# Minibinder design against 5-formyltetrahydrofolate cyclo-ligase

Target sequence: MTAGAGRAAGDERNGGQRQSGRAIYSSEAFRHRGSWSEKLSESIARNPSTNSKAELRKRLLQARNEAAAAGRADPLLAAHLRAALARYAPHTVGFYWPLDGEFDARTIVAEWLAQDVRRQAALPVVAMKGHALEFHAWTPDAPMRFGHHRIPEPEQAQSILPDLLLVPCVGFDEDGYRLGYGGGYYDRTLAAWSDIAKPVTLGIAYEACRTALPREPHDIALDAVVTDAGLFASAHTVERS

Starting binder: NVTIEEIIEAIKNGDDPALKKIKQKLYTEEGKQDPDSDDSKKTAKAIIIVQAALNKKGDRNALIKHLEKL

A model of the two together, with the target as the first chain:
Amino acid sequence: MTAGAGRAAGDERNGGQRQSGRAIYSSEAFRHRGSWSEKLSESIARNPSTNSKAELRKRLLQARNEAAAAGRADPLLAAHLRAALARYAPHTVGFYWPLDGEFDARTIVAEWLAQDVRRQAALPVVAMKGHALEFHAWTPDAPMRFGHHRIPEPEQAQSILPDLLLVPCVGFDEDGYRLGYGGGYYDRTLAAWSDIAKPVTLGIAYEACRTALPREPHDIALDAVVTDAGLFASAHTVERS
Amino acid sequence: NVTIEEIIEAIKNGDDPALKKIKQKLYTEEGKQDPDSDDSKKTAKAIIIVQAALNKKGDRNALIKHLEKL
Repeated sequence: MTAGAGRAAGDERNGGQRQSGRAIYSSEAFRHRGSWSEKLSESIARNPSTNSKAELRKRLLQARNEAAAAGRADPLLAAHLRAALARYAPHTVGFYWPLDGEFDARTIVAEWLAQDVRRQAALPVVAMKGHALEFHAWTPDAPMRFGHHRIPEPEQAQSILPDLLLVPCVGFDEDGYRLGYGGGYYDRTLAAWSDIAKPVTLGIAYEACRTALPREPHDIALDAVVTDAGLFASAHTVERS
Repeated sequence: NVTIEEIIEAIKNGDDPALKKIKQKLYTEEGKQDPDSDDSKKTAKAIIIVQAALNKKGDRNALIKHLEKL
């Protein structure tokens, strides 16, 4: 039920940048790669009772691993992420420590940090199980410890609020909704921030994992998604006074 | 328990030591709450408002208005 809104024409709240259109830019090499994602979307539509989010995650993780193994996706995704960071020009980037099979953004964020000493980066920390994430300042040289679920986190607990957030996606749809790992941490975090300290939200995903997704009432659309095919903005419904 | 008035006073005064203590108390309150409850959602938003004040992010009056809506 989450098909069909890859058109995003929106003013962004980050300084001076205006965003519009479903695809801000895309690599020509990927405009013909929709067939696997299209077949998965058709399977979901034909068999909704067999397509739980857990089963969908499993199939999408397999597709992601296949796309990564082909060897061309990661350099393109890295290039598009660098371009997105330049375009959005954030001050503080929240990102993630990559789990197995996730795109590793650490080198890109480290390069971005090195370009301006005023920039900050942060990694998520589970401060309270089942609640919104906290983000703690990170540099490439920062001492690390194992946190919740043995995910590395900065040893120094310096909490900061990002103005751009990189969100890892197992899957994503044309409207900017994502499928994560099922813990709900990002949705809880975005809900807590949305009235007070909303960052630009940028999904990180492989293009092969674009698909229709079942939506829940509390799901929050991302502002854009970066894939190996490009940067794709989504429209957020902005209520006019 | 931390009151909305206590948080507002700390924000108005720019009292970072008080805000840090308030944040710790709010996490303690959140830990006692059902994570799916409305109370937990309000406490989570209060924590974000306090953190925004500590990071000097946003206007103090706007943060106070957010607190008053909780």

All structures and binding outcomes here come from computational predictions of the interface, and none was checked by experiment.

## Contacts from helices 2, 3 and 4

The first mutant combined Y27F and L63V and was predicted to bind far more weakly than the starting design, which remained the template. In helix 2 of the binder, Y27 had rested against target residues A127 and E134 and hydrogen-bonded to E134. Phenylalanine kept the packing and added target M128, but without a hydroxyl it lost the bond. In helix 4, V63 sat against target I196, which leucine had only grazed. The missing hydrogen bond was a plausible cause, although the two substitutions were not separated.

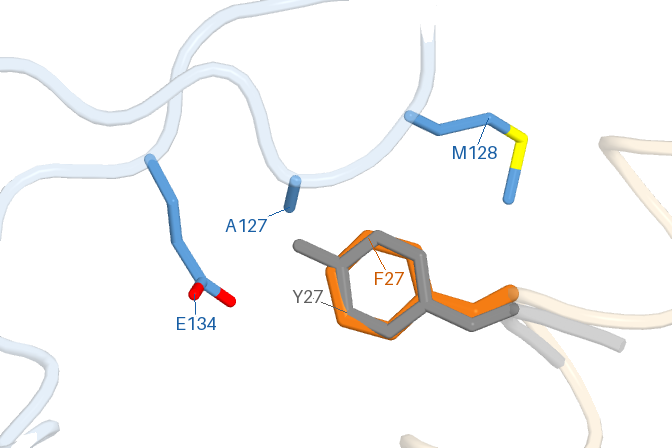
Y27F beside target A127, M128 and E134, with the old side chain in gray, the new one in orange and the target's residues in blue. Dashes in these pictures mark polar contacts in a single prediction; the text follows the consensus of the predictions, so the two can differ.

Pairing P35H with K45F was expected to reduce affinity sharply. The binder's loop residue P35 had leaned on target H131, while K45 in helix 3 lay against target A192 and I196. The mutant could not be placed reliably on the target, so its contacts were unknown. Losing proline may have loosened the loop, or a rigid ring may have fitted poorly where the flexible lysine chain had been.

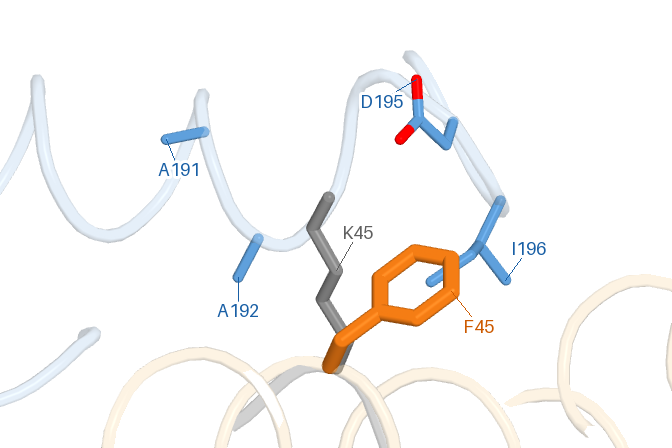
K45F laid onto the template's pose, with target A191, A192, D195 and I196.

With N55W and H66R, predicted binding was much weaker. N55 in the binder's helix 3 had hydrogen-bonded to the target backbone at S159 and L161, and H66 in helix 4 had contacted target D195 and I196. No dependable bound structure emerged. Tryptophan is much bulkier than asparagine and lacks its amide, so it may have disrupted the backbone pairing, but the arginine could also have contributed.

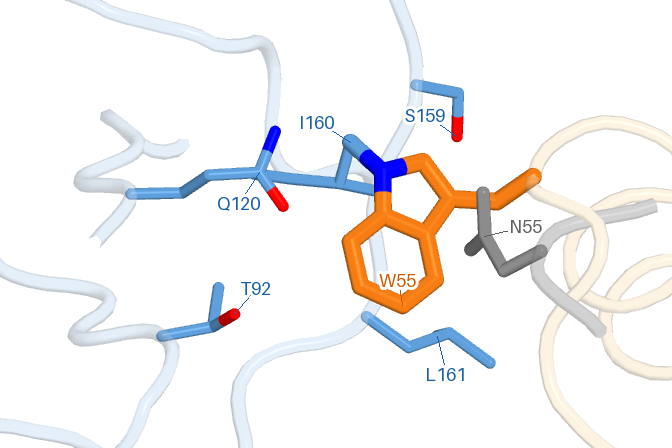
N55W near target S159, I160 and L161.

## The loop around target H131

The double substitution E30L and S40A was expected to enhance affinity. E30 in the binder's helix 2 and S40 in helix 3 had both hydrogen-bonded to target H131. Leucine gave up its predecessor's bond but lay against both H131 and target M128, while alanine only brushed H131. Binder N55 also gained contact with target I160. This suggested that nonpolar cover suited the loop better than hydrogen bonds that water could readily replace, though the credit belonged to the pair. Both substitutions were carried into the template.

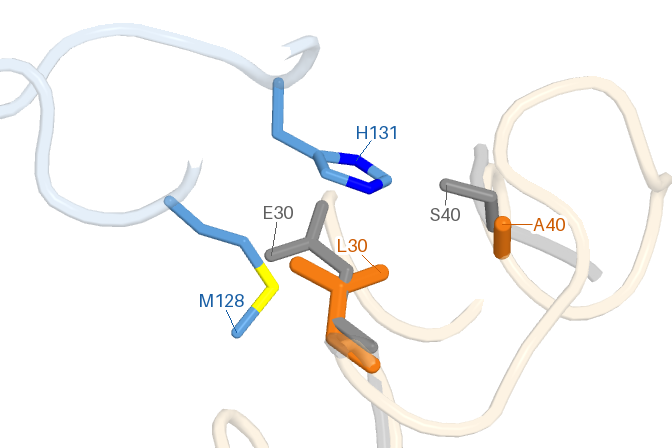
E30L and S40A with target M128 and H131.

## Helix 3 and its helix 2 neighbors

Q51R alone gave a mutant predicted to bind far more weakly than the new template. Q51, in the binder's helix 3, had hydrogen-bonded to both the side chain and the backbone of target S159 and nestled against S159 and L161. With arginine, the binding geometry became too uncertain to interpret. A glutamine amide both donates and accepts hydrogen bonds, whereas arginine is longer, charged and only a donor, so it probably could not reproduce this arrangement.

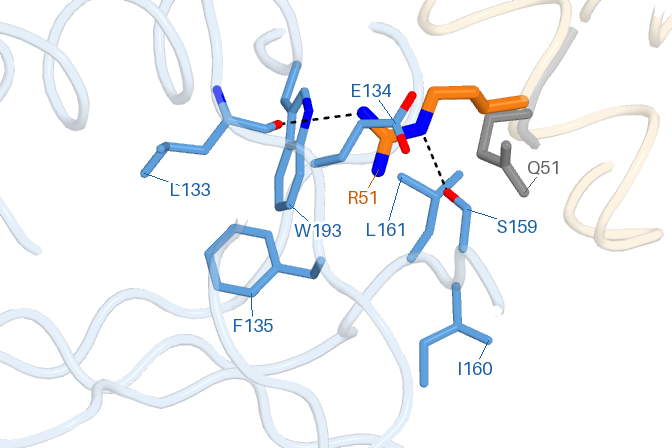
Q51R among target residues including E134, S159, I160, L161 and W193.

A large drop in expected affinity followed from K45W together with I49V. Both positions lie in the binder's helix 3, and both had contacted target I196 in the template. The prediction did not settle on a trustworthy complex. As with the earlier phenylalanine, a ring at position 45 may have been hard to accommodate, but shortening I49 could also have weakened the packing around I196.

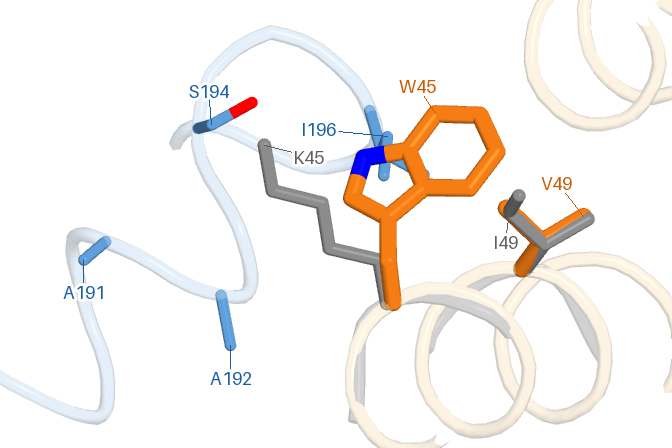
K45W and I49V laid onto the template's pose, with target A191, A192, S194 and I196.

The mutant carrying L30S and I49E was predicted to bind much more weakly. At binder position 30, serine lost the leucine's packing with target M128 and H131, leaving a backbone hydrogen bond with H131. At position 49, glutamate left target I196 and hydrogen-bonded to target S194.

The changes spread further. Binder K45 and I48 also lost I196, and N55 lost target I160. New contacts joined binder P35 to target G130 and binder K45 to target A192, and binder D36 formed a salt bridge with target R188. These gains apparently could not make up for stripping nonpolar contact from two patches at once.

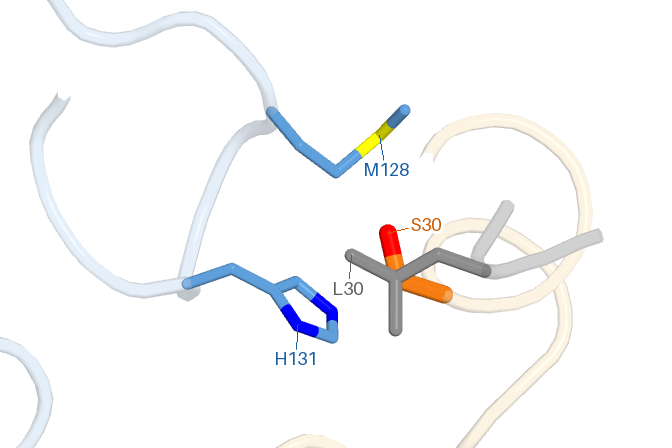
L30S next to target M128 and H131.

On its own, Q51L was expected to reduce affinity greatly. The binder's leucine still touched target L161 and reached target E134, but the hydrogen bonds to S159 were gone. Taken with the arginine mutant, this implied that position 51 needed the particular size and bonding pattern of glutamine, and that nonpolar packing was no substitute.

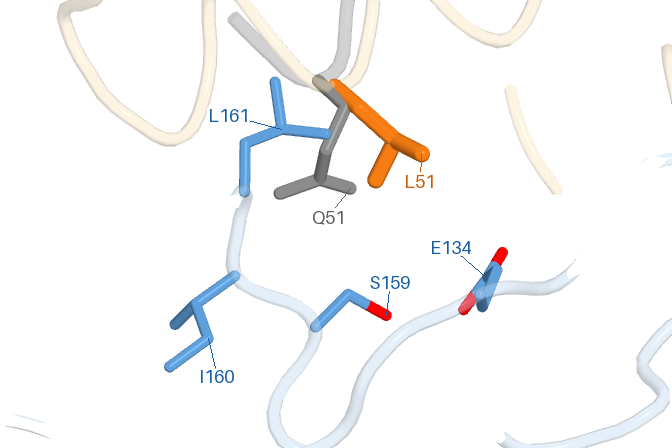
Q51L with target E134, S159, I160 and L161.

Combining K23R and I49T left the binder with far lower predicted affinity. K23 in the binder's helix 2 had formed a salt bridge with target E134. Arginine kept the charge but not the bridge, making only glancing contact with E134 and target S159. The smaller, more polar threonine at position 49 scarcely reached target I196. Binder K45 traded I196 for a salt bridge with target D195, and binder K57 lost its packing with target L161. Either substitution could have been responsible, since each weakened an existing contact despite looking conservative.

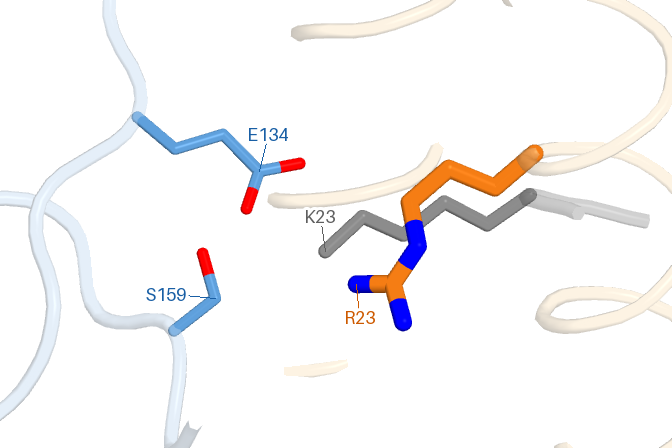
K23R beside target E134 and S159.

## The surfaces at target E134 and I196

Y27I with K45E was predicted to weaken binding severely. The substitutions removed the binder tyrosine that bonded to target E134 and the lysine that lay against target I196, and the mutant had no reliable position on the target. Isoleucine offers neither a ring nor a hydroxyl, and glutamate at position 45 would have put negative charge near target D195. Both were reasonable suspects, but their effects could not be told apart.

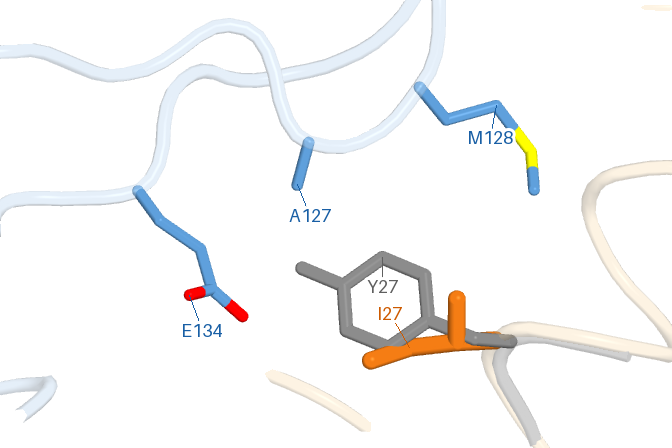
Y27I laid onto the template's pose, with target A127, M128 and E134.

The single mutant Y27L was predicted to bind more weakly. Leucine lost the tyrosine's hydrogen bond to target E134 and its packing with target A127, and only skimmed M128 and E134. Elsewhere, binder L30 gained a backbone hydrogen bond with target H131, P35 met target G130 and K45 met target A192, while N55 lost target I160. This mutant isolated position 27 and supported the inference that tyrosine's reach and hydroxyl mattered, in keeping with the phenylalanine and isoleucine mutants.

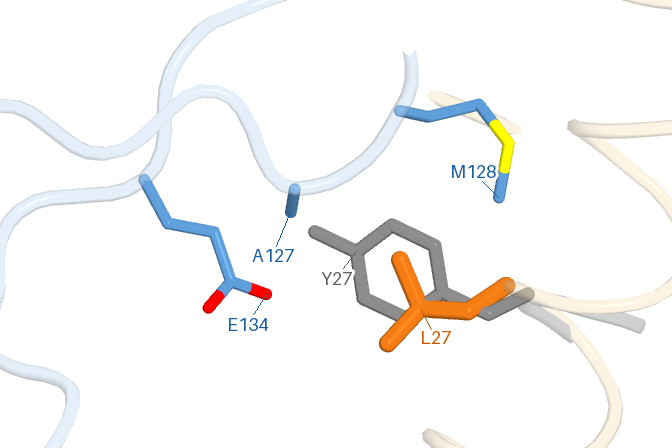
Y27L with target A127, M128 and E134.

I48V was expected to enhance affinity. In the binder's helix 3, valine contacted the same target residues as isoleucine had, A192, W193 and I196, and nearby binder K45 regained a contact with A192 that it had made in the starting design. The contacts did not fully explain the gain. One possibility was that removing a carbon let the helix settle more comfortably while keeping the patch nonpolar. V48 joined L30 and A40 in the template.

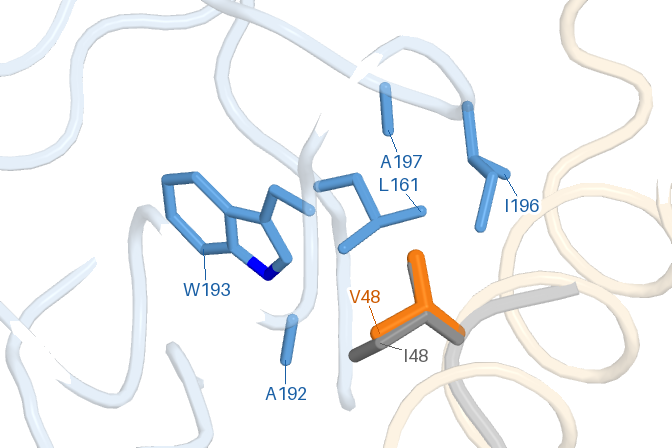
I48V among target L161, A192, W193, I196 and A197.

Introducing K23M into this template reduced the expected affinity. Methionine resembles lysine in shape but has no charge, and it made no lasting contact with the target where lysine had paired with E134. Because nothing else was substituted, the lost salt bridge was the likely cause. The earlier arginine mutant had lost the same bridge, suggesting that the placement of the charge mattered as well as its presence.

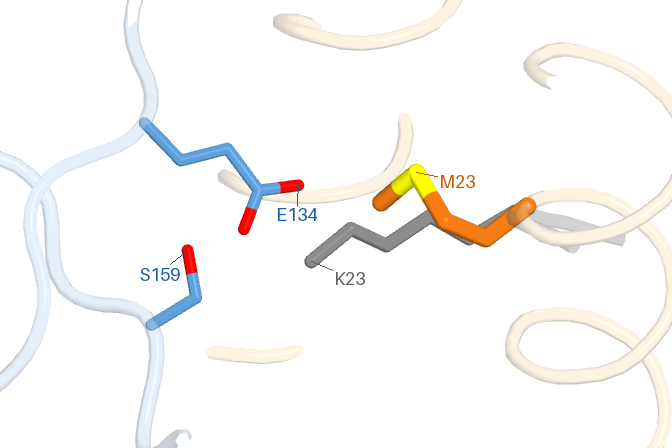
K23M near target E134 and S159.

## The loops at target L161 and M128

N55Q and H66L together left predicted affinity essentially unchanged. Glutamine at binder position 55 kept the hydrogen bond to the backbone of target L161 and lay against I160 and L161, but lost the bond to S159. Leucine at position 66 kept target I196 and let go of D195.

Binder L30 gained a backbone hydrogen bond with target H131, and P35 and V48 picked up target G130 and L161, respectively. Meanwhile, binder Q51 lost its bond to the side chain of target S159, and K57 its bond to the L161 backbone. The gains and losses seemed to balance, and neither substitution was kept.

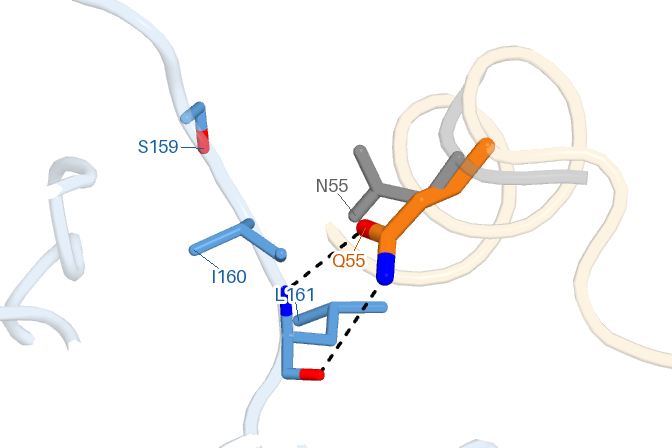
N55Q alongside target S159, I160 and L161.

The G31S mutant was predicted to bind about as tightly as the template. Glycine in the binder's helix 2 had been only marginally in touch with target M128, and serine made fuller contact. A small polar side chain probably added little against a methionine, and the template kept G31.

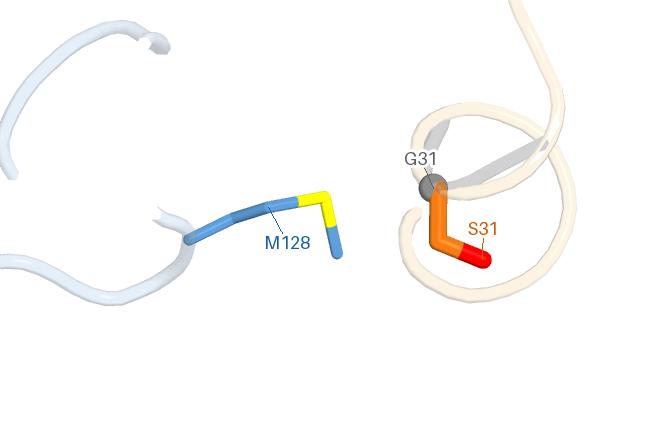
G31S beside target M128.

## The resulting design and the target's preferences

The best design carried E30L, S40A and I48V. It had a confidently modelled interface and was predicted to bind far more tightly than the starting binder.

Final binder: NVTIEEIIEAIKNGDDPALKKIKQKLYTELGKQDPDSDDAKKTAKAIVIVQAALNKKGDRNALIKHLEKL

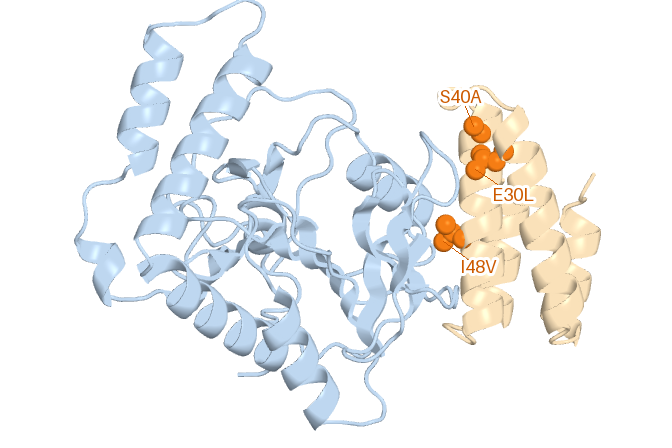
The whole final complex, with the target in pale blue, the binder in pale orange and the side chains that differ from the start as orange spheres.

The predictions favored specific polar partners for target E134 and the S159 to L161 loop. Binder K23 supplied a salt bridge to E134, Y27 a hydrogen bond and ring packing, and Q51 an amide matched to S159. Each was expected to lose affinity when replaced alone by a nonpolar residue, as was Q51 when replaced by arginine. Binder N55 and K57 bonded to the target backbone in that loop, and an amide at position 55 appeared suitable whether asparagine or glutamine.

Nonpolar contact was favored elsewhere, with binder L30, introduced alongside A40, covering target M128 and H131, and a compact V48 against target A192, W193 and I196. Binder K45, I49 and H66 completed the contact around I196. The predictions argued against rings or negative charge at position 45, smaller or polar residues at 49, serine at 30 and tryptophan at 55, although each of these warnings rested on double mutants.